A nanobody on the strand and loop face of a LytTR domain

The binder covers a mostly greasy patch of the target, formed by the start of the chain, two neighbouring strands, and a loop that follows a helix. Aromatic and aliphatic side chains dominate the patch, with polar groups and exposed backbone around them. The target is a LytTR family transcriptional regulator DNA-binding domain-containing protein from Limosilactobacillus, and the sequence shown may be one domain of it. LytTR domains are bacterial DNA-binding modules. The binder is a nanobody, a single antibody domain that binds mainly through three loops, CDR1 to CDR3.

Structures and binding verdicts alike are computed, the verdicts from a model's own estimate of the interface; nothing here is measured.

Target sequence: MNVNFSNILYISTTKFPHKLKIVTSNGQGEFSGDIKTIEQNYPLFFKASQSSLINLQNVETINTKKRLIKFSNNDYLKYSRSRSKELNNLYKSSQ

Starting nanobody, the first baseline: EVQLLESGGGLVQPGGSLRLSCAASGRTSGIFIMAWFRQAPGKERELVSEISDDGDTNYADSVKGRFTISRDNSKNTLYLQMNSLKPEDTAVYYCNALDLSDDKLSPYWGQGTLVTVSS

Predicted structure:
């Protein structure tokens, strides 16, 4: 069974220290890690906030007034104000 | 349970070229990102380039236009074509694979291959 990057929607923090959640089109899992470390090592992920990394390929819509990202599975993530310019530029380029 | 083996390192003059290879073996079906990192003496390990299983790439600014990452999915092999090499490219180069199996995200590392750029 092959795992594709395109199936990954986002990685986010959980309520437990150093425990992250990964969400795919087929389900979700938990693993040990830190958002900062994954961002530093794998910049194909876009950091949407201090608590989340996203796969821009799987962004369905962006609501700029509420700073919400909608994914294909109908999940939402809020992105930080400091990430707005870069996110909007990259999203517009991919349209 | 992924094993990575780098090859292709060596001594080369400034301006020269090398091609690094990394063969992946074991349970490779969950690998969705592969990458090259490098570590120069006395420095932290840094990302050189990465590639996803669908072909999306990133490069460190210091290597853009000179290095090209690619992969051959039929052989589970990662490549790094390094052109216009400079003394500051001297480092141990490490292959890395990011695997998602059983909903667990796991990085794997190779042993490294030395690249020396010197006259």
């Amino acid at each position: 069974m092959n795992v594709n990057f395109s199936n990954i929607l986002y990685i986010s923090t959980t309520k437990f220290p150093h425990k992250l959640k990964i969400v795919t089109s087929n389900g979700q899992g938990e693993f040990s890690g830190d958002i900062k470390t994954i961002e530093q090592n794998y910049p194909l992920f876009f950091k949407a906030s201090q608590s989340s990394l996203i796969n821009l390929q799987n962004v369905e819509t962006i609501n700029t007034k509420k700073r919400l990202i909608k994914f294909s599975n109908n999940d939402y993530l809020k992105y930080s104000r400091s990430r707005s310019k870069e996110l909007n530029n990259l999203y517009k380029s991919s349209q | 349970e992924v094993q990575l083996l780098e090859s292709g390192g060596g001594l080369v003059q400034p301006g020269g070229s090398l091609r690094l290879s990394c063969a992946a073996s074991g349970r490779t079906s969950g690998i969705f990102i592969m990458a090259w990192f490098r570590q120069a003496p006395g420095k932290e390990r840094e990302l050189v380039s990465e590639i996803s299983d669908d072909g999306d790439t990133n490069y460190a600014d210091s290597v853009k236009g000179r290095f090209t990452i690619s992969r051959d999915n039929s052989k589970n092999t990662l490549y790094l074509q390094m052109n216009s090499l400079k003394p500051e490219d001297t480092a141990v180069y490490y292959c890395n694979a990011l695997d998602l199996s059983d909903d667990k995200l796991s990085p794997y590392w190779g042993q490294g291959t030395l690249v020396t750029v010197s006259s």

Residues are numbered sequentially along each chain, not by an antibody scheme. On the target, the patch runs through Met1 to Ile8, Ile22, Gln28 to Phe31, and Asn41 to Phe45, with Gln57 at the edge. In the starting model, the binder's Phe32 and Ile33 (CDR1) sit among Phe5, Leu44 and Phe45 of the target. Glu50, Ser52, Asp53 and Asp56 (CDR2) face the target's Asn4, Phe5, Gln57 and the Tyr42 to Leu44 loop. Asn96, Leu98, Leu100, Asp103 and Leu105 (CDR3) reach Tyr42 and the strands.

1. The first mutant carries three swaps: Ser29Glu in CDR1, and Leu98Val and Leu100Ile in CDR3. In the baseline, Ser29 makes only marginal contact with the target's first residues, Leu98 lies against target Tyr42, and Leu100 sits on target Val3 and Ile22. Predicted binding is reduced, and the baseline stays. Glu29 now grazes only target Asn4, and Val98 keeps Tyr42, while Ile100 trades Val3 and Ile22 for Phe31. The binder's Asp103 also loses its contact with target Gly29. Weaker cover of Val3 and Ile22 may contribute, but the three swaps cannot be separated.

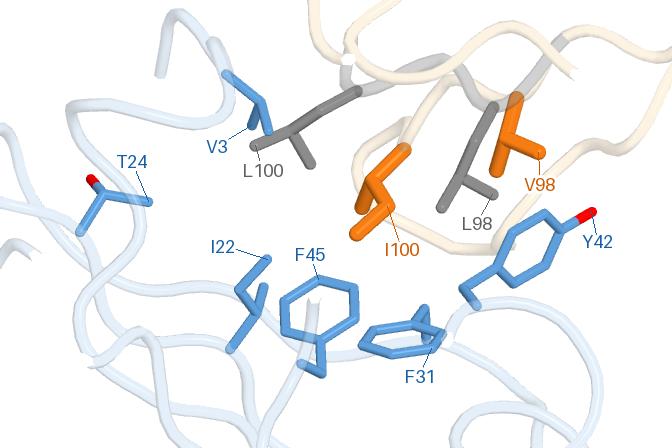
Close-up of Leu98Val and Leu100Ile, with the old side chains in gray, the new ones in orange, and target residues including Val3, Ile22, Phe31 and Tyr42 in blue. Each close-up shows one of several predicted models, with close polar atoms joined by dashes; the text goes by what most predictions agree on, which may be fewer bonds.

2. Leu105Val trims a side chain near the end of CDR3. In the baseline, Leu105 rests on target Phe31. Predicted affinity decreases, so Leu105 stays. Val105 still touches Phe31 and adds Ile22, and the backbone of the binder's Asp103 now hydrogen-bonds to that of target Glu30. Against that, binder Phe32 lets go of target Val3, and Asp103 of Gly29. This exchange does not clearly explain the decline.

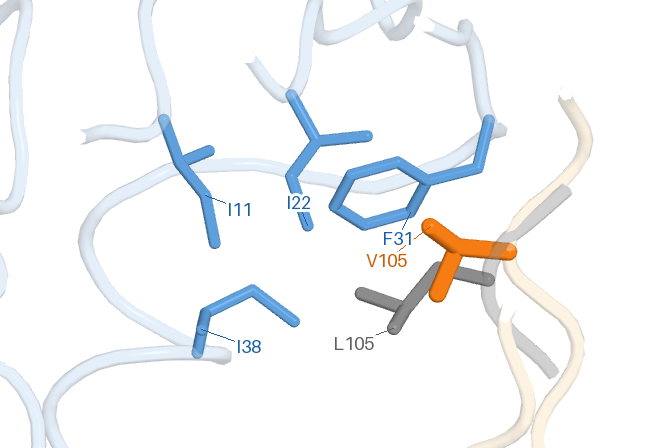
Close-up of Leu105Val beside target Ile11, Ile22, Phe31 and Ile38.

3. Two swaps come together here: Asp56Glu in CDR2 and Leu100Ala in CDR3. Asp56 hydrogen-bonds to target Gln57, and Leu100 covers target Val3 and Ile22. Predicted binding is improved, and this mutant becomes the baseline. Glu56 keeps the bond to Gln57 and also lies against target Phe5. Ala100 touches Val3 and Phe31. Elsewhere, the binder's Ile33 gains Phe45, Asp54 gains Ser6 and Leu98 gains Ile38. The longer acid probably helps by reaching Phe5 without giving up Gln57, though Ala100 may share the credit.

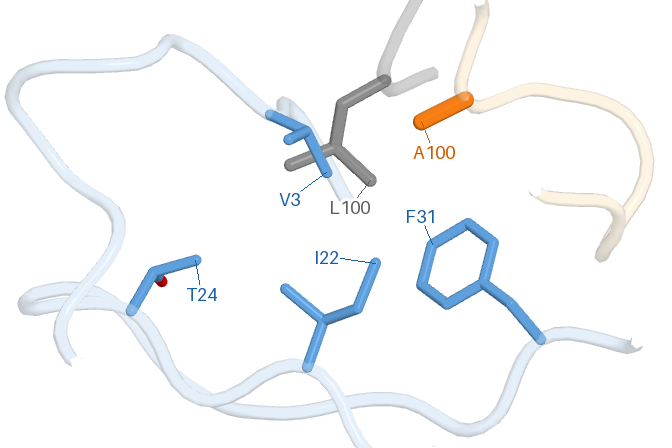
Close-up of Leu100Ala beside target Val3, Ile22, Thr24 and Phe31.

4. Ser101Arg puts a long, positively charged side chain in the middle of CDR3, where Ser101 only brushes target Phe31. The result is a drop in predicted affinity, and Ser101 stays. Arg101 finds no lasting partner on the target. A likely reason is that a bulky charge gains nothing beside an aromatic, greasy strand.

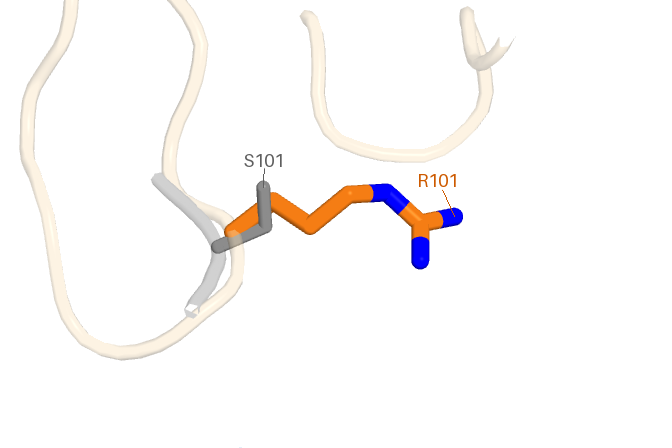
Close-up of Ser101Arg, with no target residue near enough to be drawn.

5. This mutant pairs Ser52Tyr in CDR2 with Leu105Ile in CDR3. Ser52 touches target Phe5. Leu105, in the current baseline, rests on target Ile22 and Ile38, and its backbone hydrogen-bonds to that of Ser32. Predicted affinity decreases sharply, and the baseline is kept. The model settles on no reliable placement, so there are no new contacts to read. Tyr52 may simply be too big for the space beside Phe5, but the pair does not show which swap does the damage.

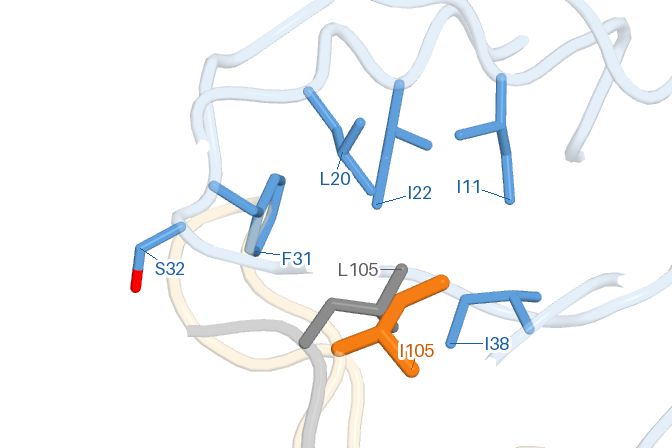
Close-up of Leu105Ile, laid onto the earlier design's pose, beside target Ile22, Phe31, Ser32 and Ile38.

6. Glu56Ile replaces an acid with a greasy side chain. Glu56 touches target Phe5 and Gln57 and hydrogen-bonds to the latter. Predicted binding is improved again, and Ile56 joins the baseline. The contact with Phe5 remains, while everything to Gln57 is gone. It seems that a nonpolar partner for Phe5 is worth more here than a polar bond at the rim.

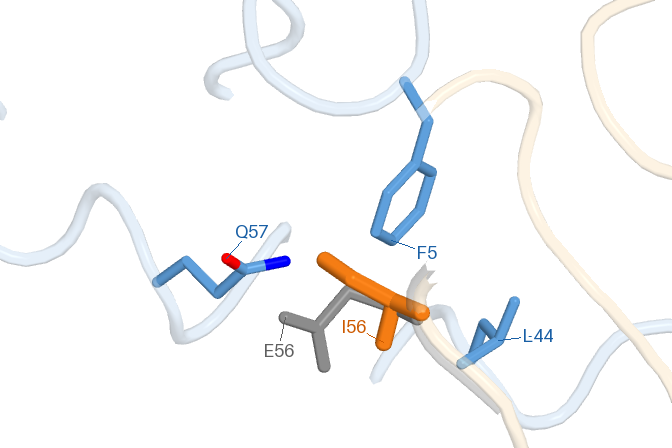
Close-up of Glu56Ile beside target Phe5, Leu44 and Gln57.

7. Ser52Asp and Leu98Phe are made together. Ser52 lies by target Phe5, and Leu98 sits on target Ile38 and Tyr42. Predicted binding is greatly reduced, and both swaps are dropped. Again the model gives no dependable pose. A negative charge beside Phe5 is a plausible cause, since it would lose water for no polar partner, but the mutant alone cannot tell Asp52 from Phe98.

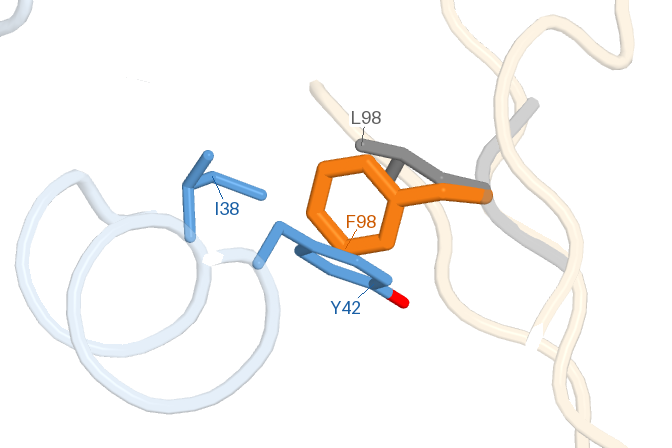
Close-up of Leu98Phe, laid onto the earlier design's pose, beside target Ile38 and Tyr42.

8. Leu105Val returns, now on a baseline with Glu56 replaced by Ile and Leu100 by Ala. Leu105 covers target Ile22 and Ile38, with a backbone-to-backbone hydrogen bond to Ser32. The predicted affinity falls a long way, further than when the same swap was made on the starting design, and Leu105 remains. No trustworthy pose emerges. The smaller side chain may leave part of the greasy surface uncovered in this setting.

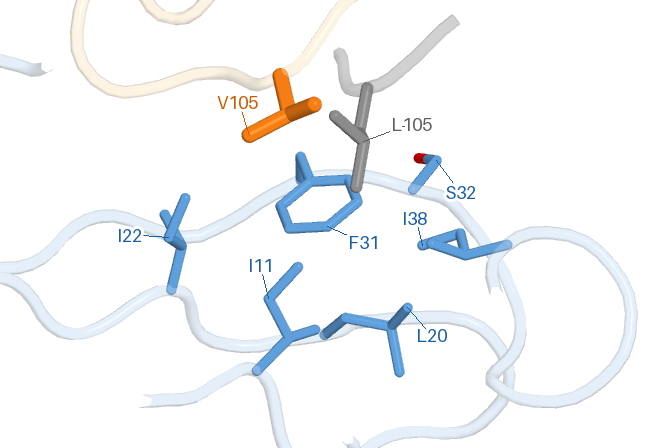
Close-up of Leu105Val beside target Ile22, Phe31, Ser32 and Ile38.

9. Asp53Glu lengthens an acid in CDR2 by one carbon. Asp53 contacts target Asn4, hydrogen-bonds to its side chain, and also hydrogen-bonds to the backbone of target Phe5. Predicted binding is reduced, and Asp53 is retained. Glu53 still touches Asn4 but makes neither hydrogen bond, and the binder's Ile33 loses Phe5, while Asn58 gains Leu44. The shorter acid appears to be the right size for this polar corner.

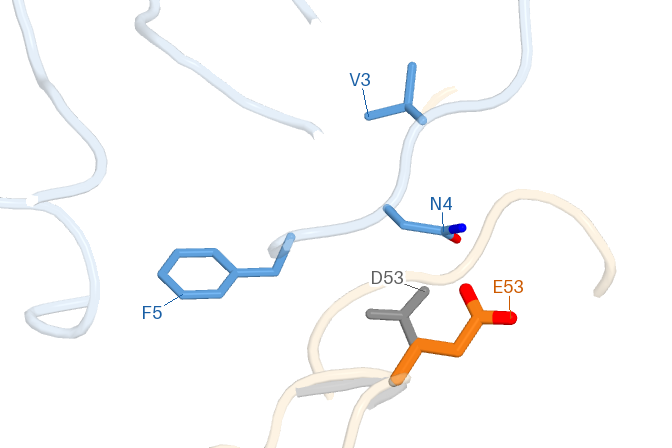
Close-up of Asp53Glu beside target Val3, Asn4 and Phe5.

10. Leu98Phe is now tried alone, on the same baseline as when it was paired with Ser52Asp. Leu98 contacts target Ile38 and Tyr42. Predicted affinity decreases, plainly but not drastically, and Leu98 stays. Phe98 holds the same two residues, while the binder's Leu105 moves from Ile38 to Phe31. The ring may crowd its neighbour. Since the pair fared much worse, Asp52 probably carries part of that loss, alone or in combination.

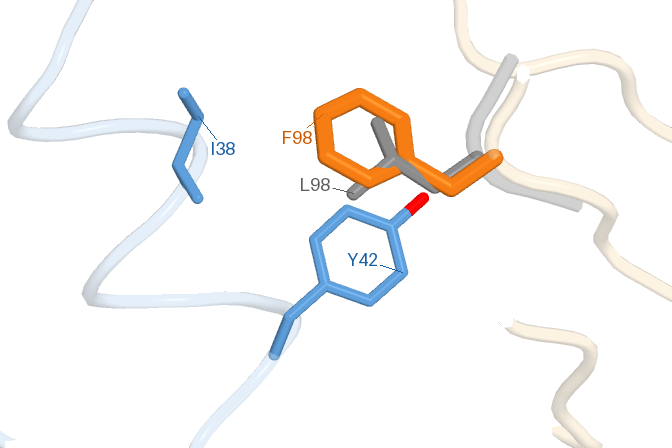
Close-up of Leu98Phe beside target Ile38 and Tyr42.

11. Leu98Tyr and Leu105Tyr place two large aromatics in CDR3. The leucines they replace cover target Ile38 and Tyr42 (Leu98) and Ile22 and Ile38 (Leu105), with the backbone of Leu105 bonded to that of Ser32. Predicted binding is severely reduced, and the baseline stands. No clear pose is predicted. Two bulky, partly polar rings probably fit poorly where compact greasy side chains sat, though the share of each is unknown.

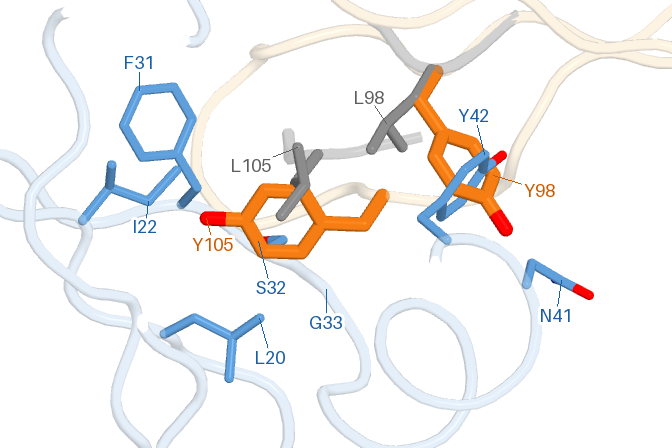
Close-up of Leu98Tyr and Leu105Tyr, laid onto the earlier design's pose, beside target Ile22, Phe31, Ser32 and Tyr42.

12. Three swaps to valine are combined: Glu50Val in CDR2, and Leu105Val and Pro107Val in CDR3. Glu50 touches target Tyr42, Pro43 and Leu44 and hydrogen-bonds to the backbone of Leu44. Leu105 has the contacts already described, and Pro107 is only loosely near target Thr37 and Tyr42. Predicted affinity increases, and all three swaps enter the baseline. Val50 keeps Pro43 and Leu44. Val105 covers Ile22 and Phe31, and its backbone now pairs with Glu30 instead of Ser32. Val107 stays peripheral. The binder's Asn58 gains a hydrogen bond to the backbone of Pro43, and Asp54 gains Phe5. A nonpolar residue at 50 plausibly suits Pro43 and Leu44. Because Val105 alone does badly on this same baseline, its partners must matter, but which one does is not resolved.

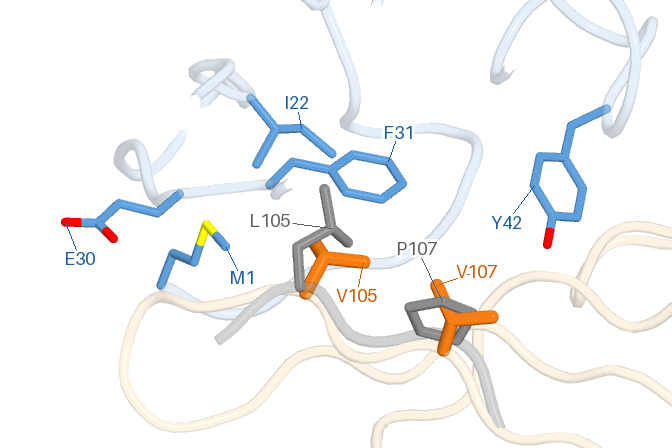
Close-up of Leu105Val and Pro107Val, with the old binder laid onto the new pose, beside target Ile22, Glu30, Phe31 and Tyr42.

13. Val105Tyr enlarges the newly placed valine, which touches target Ile22 and Phe31 and shares a backbone hydrogen bond with Glu30. Predicted binding is much reduced, and Val105 is kept. Tyr105 touches more of the target, adding Met1 and Val3, yet the backbone bonds from 105 and from the binder's Asp103 to Glu30 both vanish, as does the contact between Leu98 and Phe31. The ring's bulk probably costs more in strand pairing than it earns in surface.

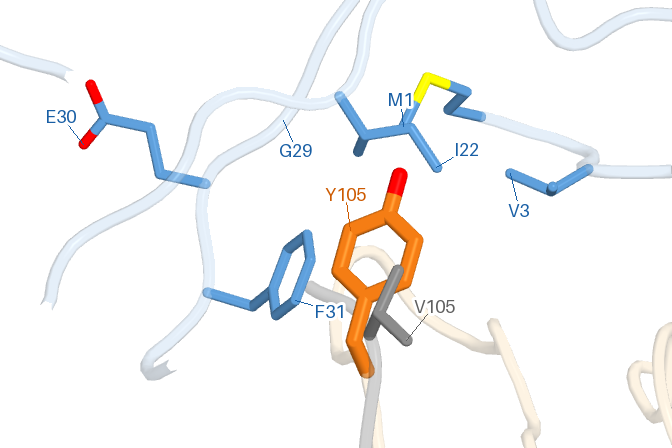
Close-up of Val105Tyr beside target Met1, Val3, Ile22, Glu30 and Phe31.

14. Ser52Gly, Asp53Glu and Asp103Glu are made together. Ser52 touches target Phe5. Asp53 contacts Asn4 and hydrogen-bonds to the backbone of Phe5, while the side chain of Asp103 bonds to the backbone of Met1 and its own backbone pairs with Glu30. There is a large decrease in predicted affinity, and none of the swaps is kept. The whole pose shifts: Gly52 and Glu103 have no stable target contact, and Glu53 only skims Val3. The longer acids probably lose the hydrogen bonds that suited aspartate, but the three effects are entangled.

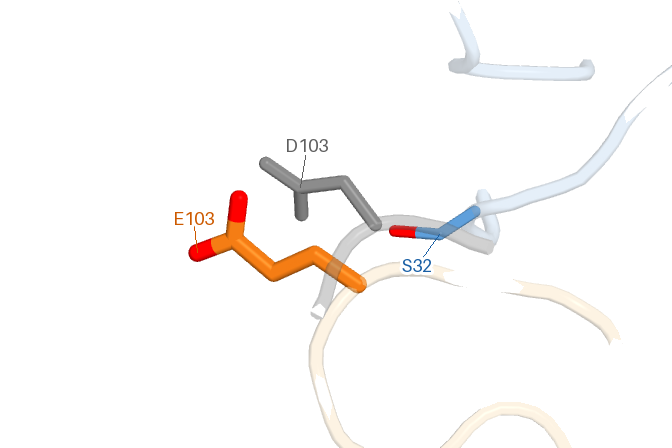
Close-up of Asp103Glu, with the old binder laid onto the new pose, beside target Ser32.

15. Asn58Arg in CDR2 joins Asp103Gly in CDR3. Asn58 touches target Pro43 and hydrogen-bonds to its backbone; Asp103 has the bonds to Met1 and Glu30 just described. Predicted binding is unchanged, so the baseline stays as it is. Arg58 still lies on Pro43 without the hydrogen bond, and Gly103 keeps the backbone pairing with Glu30. The binder's Asp53 regains its bond to Asn4, and Ile56 adds Leu44. Those gains may offset the two lost side-chain bonds.

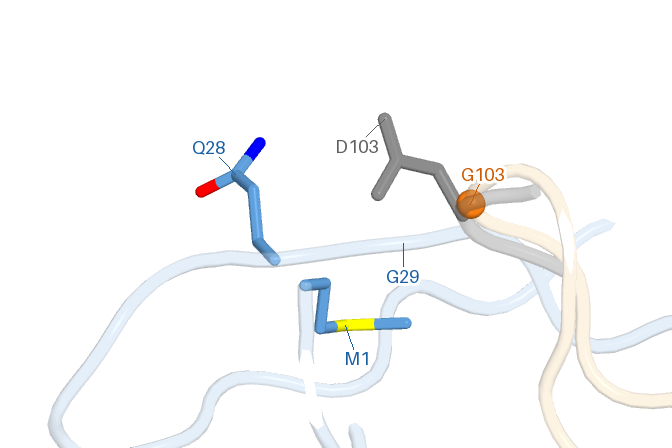
Close-up of Asp103Gly beside target Met1, Gln28 and Gly29.

16. Thr57Ile in CDR2 is combined with Ala100Tyr in CDR3. Thr57 lies at the fringe of target Leu44, and Ala100 touches Val3. Predicted affinity holds steady, and the baseline is not replaced. Ile57 remains peripheral. Tyr100 reaches Val3, Ile22 and Gly29 and hydrogen-bonds to the backbone of Gly29. In exchange, the binder's Phe32 leaves Val3 and Asn4 for Phe5, and Asp103 loses its bond to Met1. New contacts seem to be paid for by old ones.

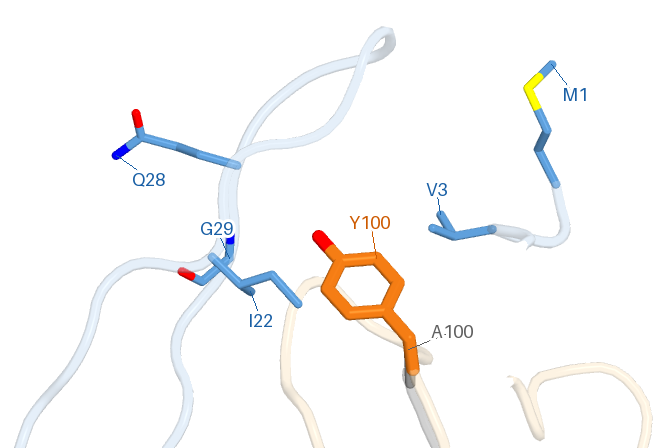
Close-up of Ala100Tyr beside target Met1, Val3, Ile22 and Gly29.

The best design overall is therefore the baseline set by the triple valine mutant. It differs from the start by Glu50Val, Asp56Ile, Leu100Ala, Leu105Val and Pro107Val, and its predicted affinity is far higher than the starting design's.

Final nanobody: EVQLLESGGGLVQPGGSLRLSCAASGRTSGIFIMAWFRQAPGKERELVSVISDDGITNYADSVKGRFTISRDNSKNTLYLQMNSLKPEDTAVYYCNALDASDDKVSVYWGQGTLVTVSS

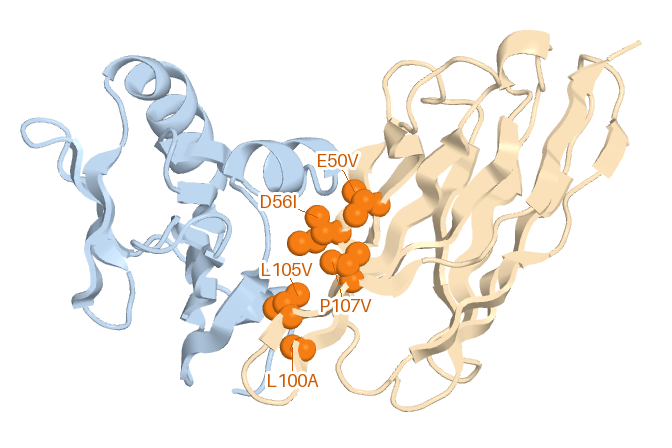
The whole final complex, target in pale blue and binder in pale orange, with the side chains that differ from the start as orange spheres.

What this target wants from a binder

The predictions favor greasy side chains in CDR2 facing the target's Phe5, Pro43 and Leu44. Position 56 is the clearest case: isoleucine does better than glutamate in a single swap. Valine at 50 fits the same pattern, but it arrives with two other swaps. Between them, position 52 seems to want its small serine, since tyrosine, aspartate and glycine all appear in mutants that fall sharply, though never alone. Position 53 wants aspartate, whose side chain can bond near Asn4 and Phe5; glutamate is worse even by itself.

In CDR3, leucine is the best residue tried at 98, where phenylalanine alone is worse and valine and tyrosine appear only in losing combinations. Position 105 needs a compact aliphatic residue that lets the backbone pair with the target strand, and the choice depends on context: valine fails alone but succeeds alongside Val50 and Val107. Tyrosine there is best avoided. Position 101 is better left as serine than made arginine. Position 100 is more forgiving, with alanine and tyrosine both compatible with good predictions, and so is 103, where glycine is tolerated alongside Arg58 but glutamate appears only in a failed triple.

Phe32, Ile33, Leu47 and Asn96 of the binder also carry modelled contacts, but none was varied, so their importance remains an assumption. The broader lesson is that more contact is not always better: swaps that add surface while disturbing the strand pairing or neighbouring side chains are not favored.